Nanobody mutations at the surface of a Streptomyces DUF7660 protein

The target is a DUF7660 domain-containing protein from Streptomyces, and the sequence used may be one domain of it. The site is a largely helical surface with flanking loops.

Target: MTTTSPHHVDSREDLAAFVRALHRSHTVEGHSWTNADLASFLEALAAWIGDADGWYRNAGRDLPANGDWSFFALALRAATIYE

Starting nanobody: QVQLQESGGGLVQPGGSLRLSCAASGRISSRSGMSWFRQAPGKEREFVAVAIRSDIFTFYADSVQGRFTVSRDDAKNTVYLQMNSLKPEDTAVYYCAIGRKMSPFFRADYWGQGTQVTVSA

The predicted pose of the binder on its target:
């Protein structure tokens, strides 16, 4: 199932739509998520956010200085599989 | 145990497009990252893009964000790089790589031989 790219999330409305799509993905294909339960998902989310400076540095990208819609969407998507 | 074979490189004019393919032989975990790196003459090899779990997670170098799209066909053990709006600075040897799961310190276990992409007027 194709889902909305977190890289194109630029607004509050985009983020809400992204999260709705992520919820549908969990309902339909949650069995394929590494972190399908709430506890493991939240653990992975925190871990990826903590590691984000390394991901951005490796890609030659600046970590957002402030809250950022696409950053949050990316973190949510990563949390489904991050170990 | 895993061998990677890139294809699709070539000479193209600025603004043009190319699609790179990388087929893997052998067993590939769905949790592995299939990624692209590139190395221009006189420069260090740099990360371009990664796809994990059939495109569930993709991530891009800043220099290619919005122009390049990485995708995977896990049934064929193949990763693709669609390169649009090519610029002379995209000229490099492009390498396919496979590494363990997601990591900010991505470490490739397997590398391809590389395919040359040249963008010149």
């Amino acid at each position: 199932m194709t889902t909305t790219s977190p890289h194109h999330v630029d607004s509050r409305e985009d983020l809400a739509a992204f999260v709705r799509a992520l919820h549908r993905s969990h309902t339909v294909e949650g069995h394929s998520w590494t972190n399908a339960d709430l506890a493991s998902f939240l653990e992975a989310l925190a871990a990826w956010i903590g590691d984000a400076d390394g991901w951005y540095r490796n890609a030659g990208r600046d970590l957002p200085a402030n809250g950022d819609w696409s950053f949050f969407a990316l973190a949510l998507r990563a949390a489904t599989i991050y170990e | 145990q895993v061998q990677l074979q890139e294809s699709g490189g070539g000479l193209v004019q600025p603004g043009g497009s190319l699609r790179l393919s990388c087929a893997a032989s052998g067993r590939i975990s769905s949790r592995s990252g299939m990624s692209w790196f590139r190395q221009a003459p006189g420069k260090e090899r740099e990360f371009v893009a990664v796809a994990i779990r059939s495109d569930i997670f993709t991530f891009y170098a800043d220099s290619v964000q919005g122009r390049f799209t990485v995708s995977r066909d896990d049934a064929k053990n193949t990763v693709y790089l669609q390169m649009n709006s090519l610029k002379p600075e995209d000229t490099a040897v492009y390498y396919c790589a496979i590494g363990r799961k997601m990591s900010p310190f991505f470490r490739a276990d397997y590398w391809g031989q590389g395919t040359q992409v040249t963008v010149s007027a």

All structures and outcomes here come from computation, and none has been measured experimentally. Numbering is sequential along each chain, not by an antibody scheme. Mutations are always in the binder, and each design is compared with the template, the best sequence so far. At the start, the binder's CDR2 lies across target Trp55, Leu74, Ala78 and Ile81, with CDR3 alongside.

The first design changes Thr58 to Tyr and Phe59 to Gln. The Thr58 backbone hydrogen-bonds to target His7, and Phe59 rests among target Trp55, Tyr56, Ala59, Arg61 and Leu74. The pair scores far below the template. No reliable binding arrangement emerges, possibly because a polar amide replaces the ring in mostly nonpolar surroundings.

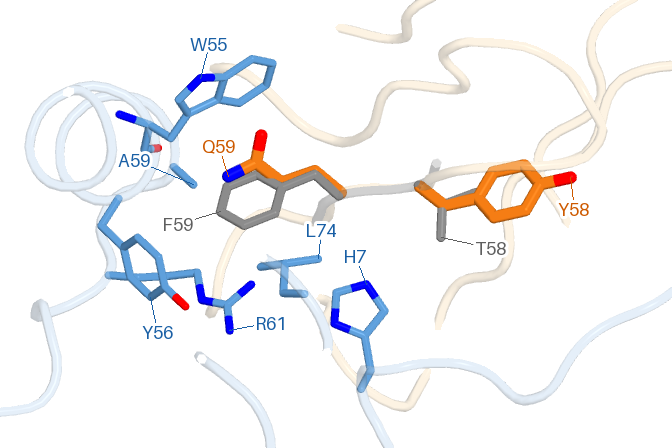
Thr58 to Tyr and Phe59 to Gln, overlaid on the template pose near target His7, Trp55 and Tyr56, with old side chains gray, new ones orange and target residues blue. In every panel, a dashed line is a polar contact in that particular model; some don't hold up in repeat predictions, and the text doesn't count them.

Next come Phe57 to Tyr and Phe59 to Met. Phe57 lies against target Trp55, Leu74 and Ala78, sharing part of the Phe59 patch. This design ranks much worse, and its placement is uncertain. The added hydroxyl may be hard to bury, or flexible methionine may substitute poorly for a flat ring.

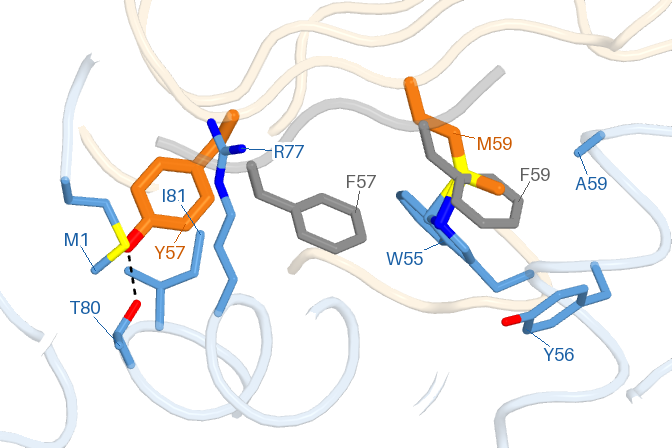
Phe57 to Tyr and Phe59 to Met, with target Trp55, Tyr56, Arg77 and Ile81.

Ile52 to Val is paired with Ile56 to Tyr. Ile52 touches target Ile81, while Ile56 offers only a backbone hydrogen bond to target Arg77. The change is expected to enhance affinity greatly, and it becomes the template. Both contacts survive, and the tyrosine also lies against target Arg77 and Ile81 and hydrogen-bonds to Thr80, although binder Tyr60 leaves target His7. A ring with a polar tip plausibly suits this mixed surface, but neither mutation is tested alone.

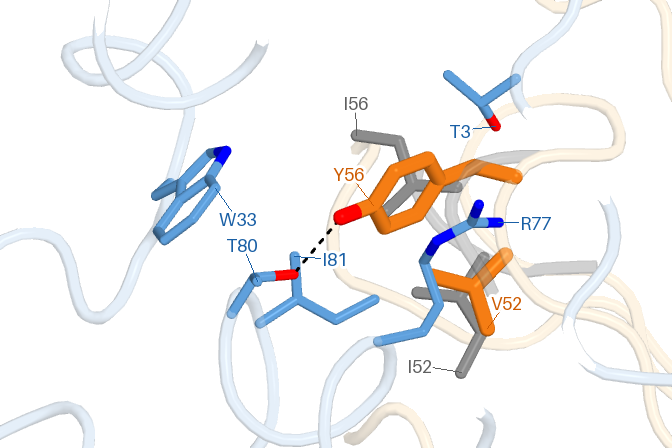
Ile52 to Val and Ile56 to Tyr, with target Arg77, Thr80 and Ile81.

The following design takes binder Tyr56 to Lys and Phe57 to Tyr, altering the contacts with target Arg77, Thr80 and Ile81 and with Trp55, Leu74 and Ala78, respectively. It is computed to be strongly unfavorable, with no dependable model of the complex. Lysine gives up the ring and may bring positive charge too near target Arg77.

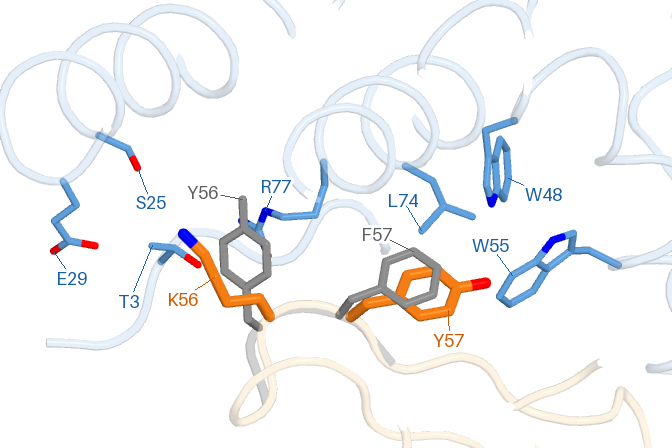
Tyr56 to Lys and Phe57 to Tyr, overlaid on the template pose near target Trp55, Leu74 and Arg77.

Arg53 to Gln goes with Met102 to Val. Arg53 hydrogen-bonds to target Thr34 and the Ser32 backbone and touches Ile81; Met102 spans target Trp55, Ala78, Ile81 and Tyr82. The result falls far below the template. Glutamine keeps only the Ser32 bond and valine only Trp55, suggesting that the shorter side chains lack reach. The salt bridge from binder Arg31 to target Glu83 also disappears.

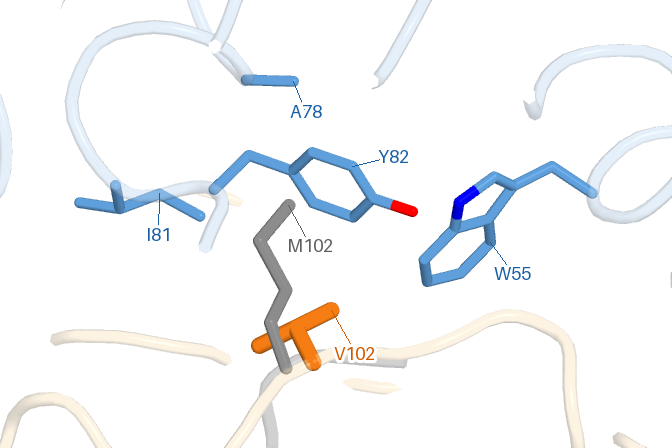
Met102 to Val, with target Trp55, Ala78, Ile81 and Tyr82.

In CDR3, Ser103 to Val and Pro104 to Ile replace residues that both touch target Trp55. This design ranks worse. Valine only grazes the tryptophan, and isoleucine finds no lasting partner. Losing proline's constraint on the backbone may outweigh the added nonpolar surface.

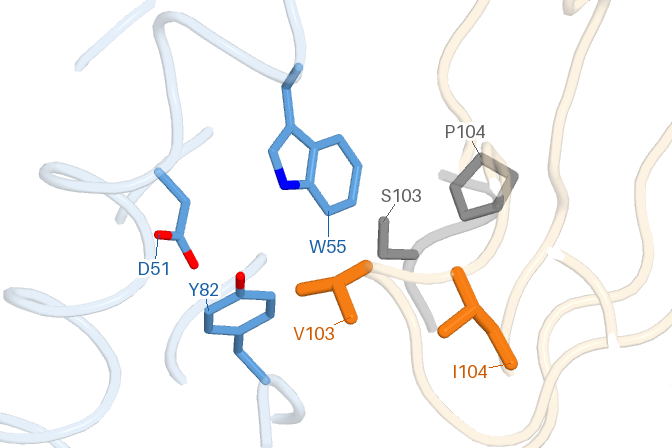
Ser103 to Val and Pro104 to Ile, with target Asp51, Trp55 and Tyr82.

Phe59 to Leu and Ser103 to Pro alter the ring in the patch around target Tyr56 and Leu74 and the serine beside target Trp55. A large drop in affinity is predicted, and the binder cannot be placed with confidence. Leucine may underfill the patch, or consecutive prolines may distort CDR3.

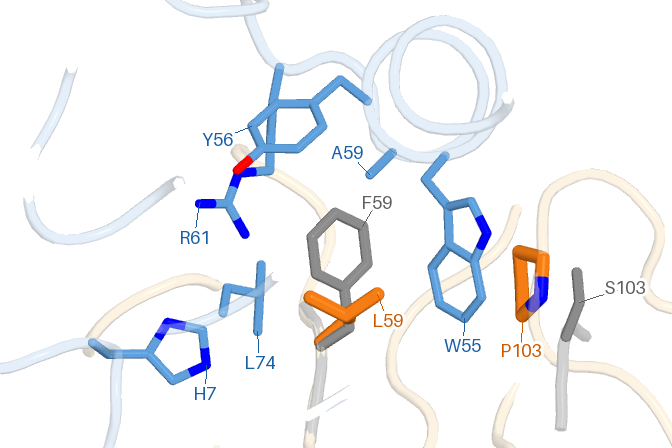
Phe59 to Leu and Ser103 to Pro, overlaid on the template pose near target Trp55, Tyr56 and Leu74.

Another design combines Thr58 to Tyr and Ser103 to Trp, at residues that meet target His7 and Trp55, respectively. It scores far below the template. The tyrosine hardly reaches His7, and the tryptophan settles against target Tyr82. Binder Arg53, Phe59 and Pro104 lose target Thr34, Arg61 and Trp55, respectively, so the added bulk may unsettle neighboring contacts.

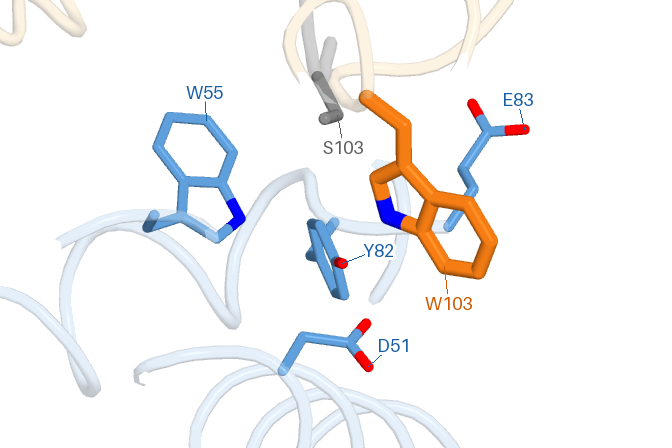
Ser103 to Trp, with target Asp51, Trp55, Tyr82 and Glu83.

Arg31 to Ser and Phe59 to Ile replace the salt-bridge partner of target Glu83 and the ring lying between target Trp55 and Arg61. The pair is computed to be highly unfavorable. Serine only brushes Glu83, isoleucine retains just Trp55, and binder Tyr60 and Gln65 lose their hydrogen bonds to target Arg61. Hydrophobicity alone appears insufficient at position 59, though the lost bridge may contribute.

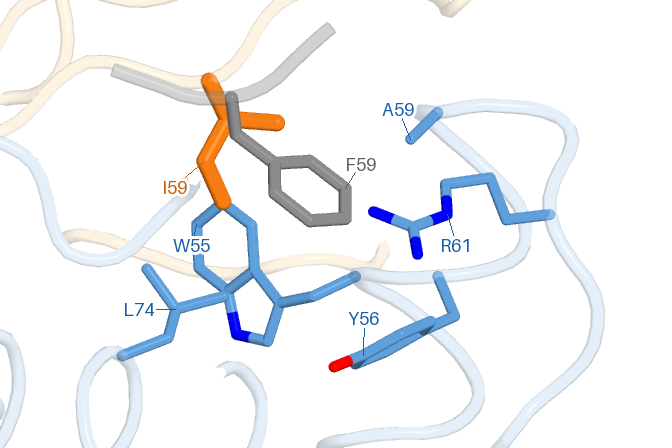
Phe59 to Ile, with target Trp55, Tyr56, Ala59, Arg61 and Leu74.

Phe57 to Trp enlarges the ring against target Trp55, Leu74 and Ala78, while Thr58 to Val changes the residue whose backbone bonds to target His7. This ranks much worse and yields no trustworthy pose. Valine retains the backbone groups, so poor fit of the larger ring is the likelier explanation.

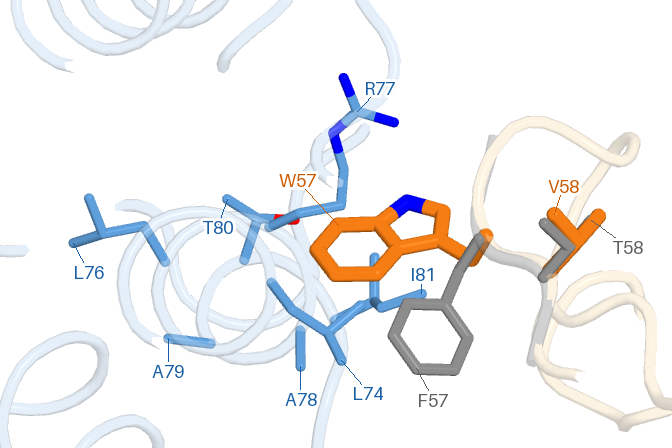
Phe57 to Trp and Thr58 to Val, overlaid on the template pose near target Leu74, Ala78 and Ile81.

Met102 to Leu is tried with Ser103 to Arg. Both original residues touch target Trp55, and the methionine also meets Ala78, Ile81 and Tyr82. The design scores above the template and replaces it. Both new residues lie against target Tyr82 and form backbone-to-backbone hydrogen bonds with Glu83. Arginine adds a salt bridge to target Glu43 and a hydrogen bond to the Tyr82 backbone. This anchoring to an acidic region appears to outweigh the loss of the bonds from binder Arg31, Arg53 and Thr58 to target Glu83, Thr34 and His7, respectively. Neither mutation can be credited alone.

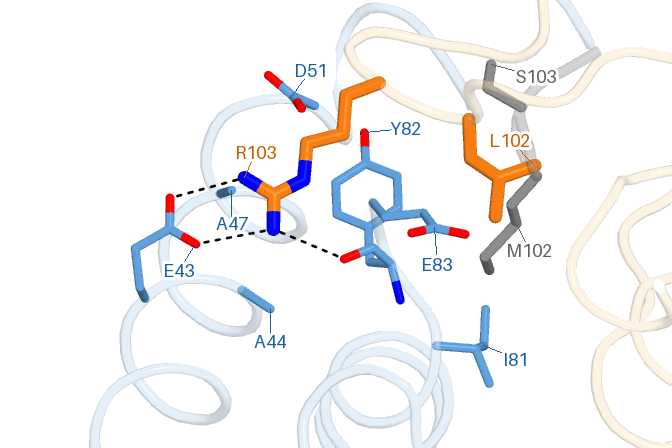
Met102 to Leu and Ser103 to Arg, with target Glu43, Tyr82 and Glu83.

Ser54 to Asp accompanies Phe57 to Tyr. Ser54 has no persistent partner, while Phe57 now touches target Trp48, Trp55, Leu74, Ala78 and Ile81. The mutations are expected to reduce affinity sharply. Yet tyrosine hydrogen-bonds to Trp48 and keeps the other partners, and aspartate stays unengaged. The contacts do not explain the drop, though burying a hydroxyl could cost more than its bond returns.

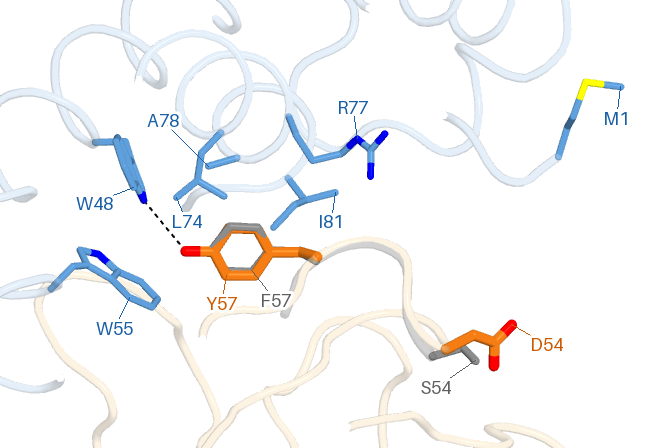
Ser54 to Asp and Phe57 to Tyr, with target Trp48, Trp55, Leu74 and Ile81.

Then come Asp55 to Asn and Leu102 to Ala. Asp55 only skims target Met1, whereas Leu102 engages target Tyr82 and the Glu83 backbone. The design ranks far worse. Neither new residue holds a contact, and binder Arg103 loses its bridge to target Glu43 and its hydrogen bonds to Tyr82 and Glu83. Leucine may therefore help position its neighbor.

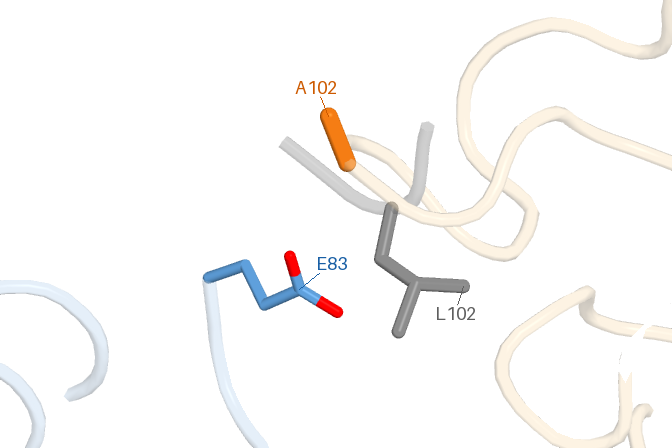
Leu102 to Ala near target Glu83, with the template overlaid on the new pose.

Val50 to Met is combined with binder Tyr56 to Asp. Val50 touches target Trp55, and the tyrosine engages target Arg77, Thr80 and Ile81. The outcome is computed to be very unfavorable, with the binding arrangement unresolved. Lysine and aspartate have now both fared badly at position 56, hinting that the ring matters more than charge, although methionine could also crowd target Trp55.

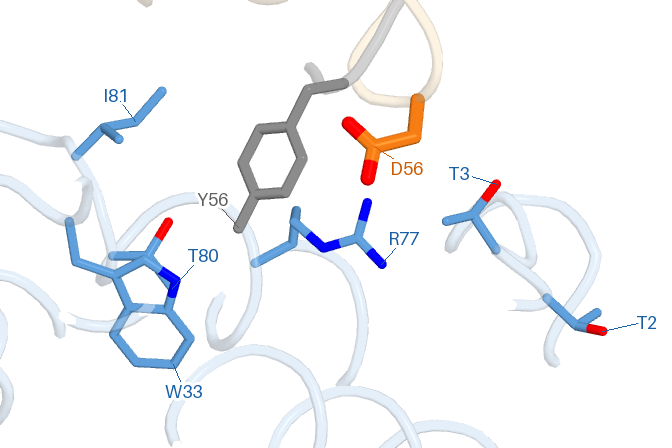
Tyr56 to Asp, with target Arg77, Thr80 and Ile81.

Phe57 to Gly and Phe105 to Ile remove two rings that touch target Trp55, with Phe57 also reaching Trp48, Leu74, Ala78 and Ile81. This scores far below the template, and no convincing complex is predicted. Glycine probably leaves a gap in the hydrophobic center and loosens CDR2.

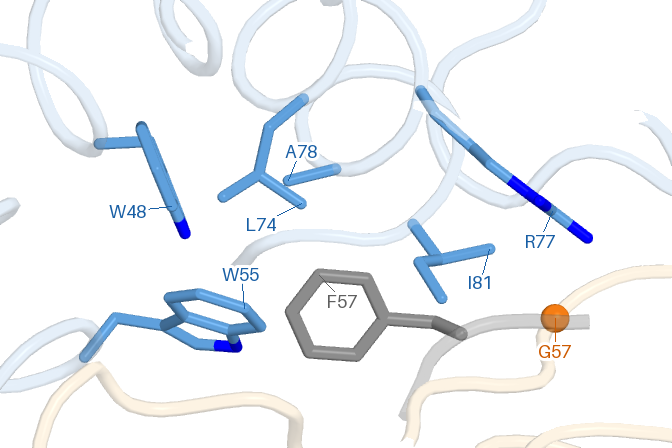
Phe57 to Gly, with target Trp48, Trp55, Leu74, Ala78 and Ile81.

Ser54 to Leu changes an unengaged residue, and Phe59 to Tyr adds a hydroxyl to the ring among target Trp55, Tyr56, Ala59, Arg61 and Leu74. Affinity is expected to fall steeply, and the pose is uncertain. The patch may not accommodate even a hydroxyl, though leucine could instead disturb the loop.

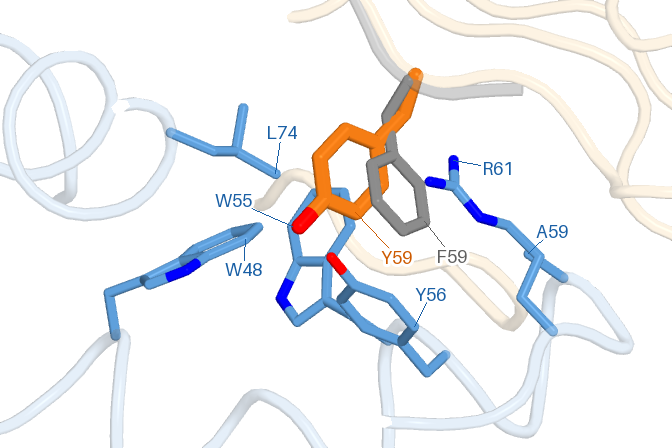
Phe59 to Tyr, overlaid on the template pose near target Trp55, Tyr56 and Leu74.

Phe57 to Trp and Phe106 to Trp enlarge the ring in the hydrophobic patch around target Leu74 and another beside target Trp55. The design ranks much worse. The binder sits differently, with Trp57 keeping only target Ala78 and Ile81, and Trp106 just grazing target Asn58. Binder Phe59 also loses target Tyr56. The larger rings seem to displace the binder rather than fill spare room.

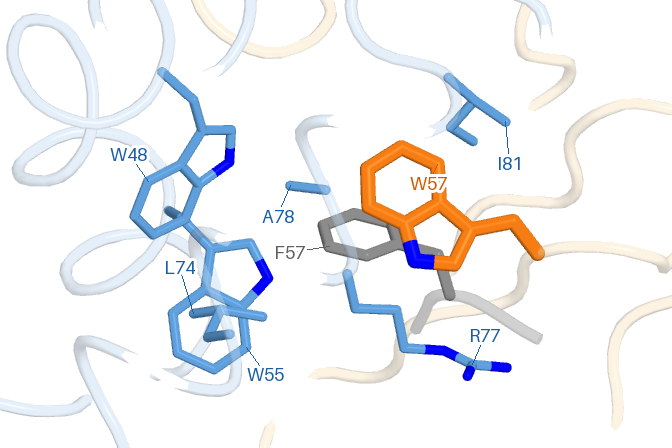
Phe57 to Trp, with target Trp48, Trp55, Leu74, Ala78 and Ile81.

The best design overall carries Ile52 to Val, Ile56 to Tyr, Met102 to Leu and Ser103 to Arg. It ranks far better than the starting nanobody, and its interface is predicted with confidence.

Final nanobody: QVQLQESGGGLVQPGGSLRLSCAASGRISSRSGMSWFRQAPGKEREFVAVAVRSDYFTFYADSVQGRFTVSRDDAKNTVYLQMNSLKPEDTAVYYCAIGRKLRPFFRADYWGQGTQVTVSA

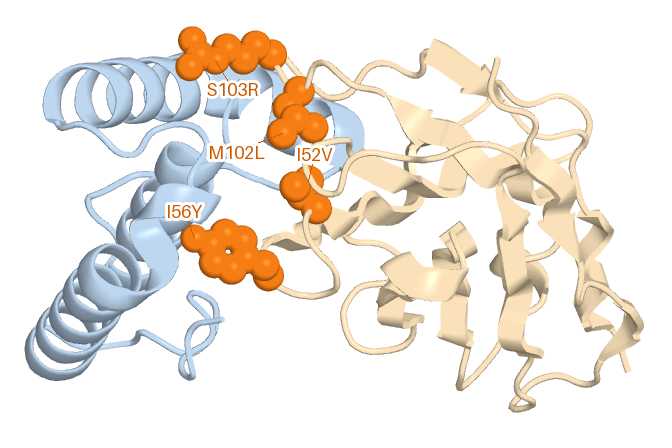
The final complex, with the target pale blue, the binder pale orange and side chains that differ from the start as orange spheres.

Because the mutations come in pairs, the preferences at single positions are inferences. The predictions favor phenylalanine at binder positions 57 and 59, covering the hydrophobic surface around target Trp55 and Leu74. Every design replacing either ring ranks far worse, even with tyrosine. Binder Val50, Phe105 and Phe106 complete the nonpolar cover of target Trp55, while framework residues 60 to 62 meet target Ala59 and Arg61.

At the edges, the predictions favor tyrosine at binder position 56 against target Arg77, Thr80 and Ile81, with a small aliphatic residue at 52. In CDR3 they favor leucine at 102 against target Tyr82, a long positive side chain at 103 reaching target Glu43 and Glu83, and the original proline at 104. They argue against charge at binder position 56, short side chains at 102, and making the central rings larger, smaller or more polar.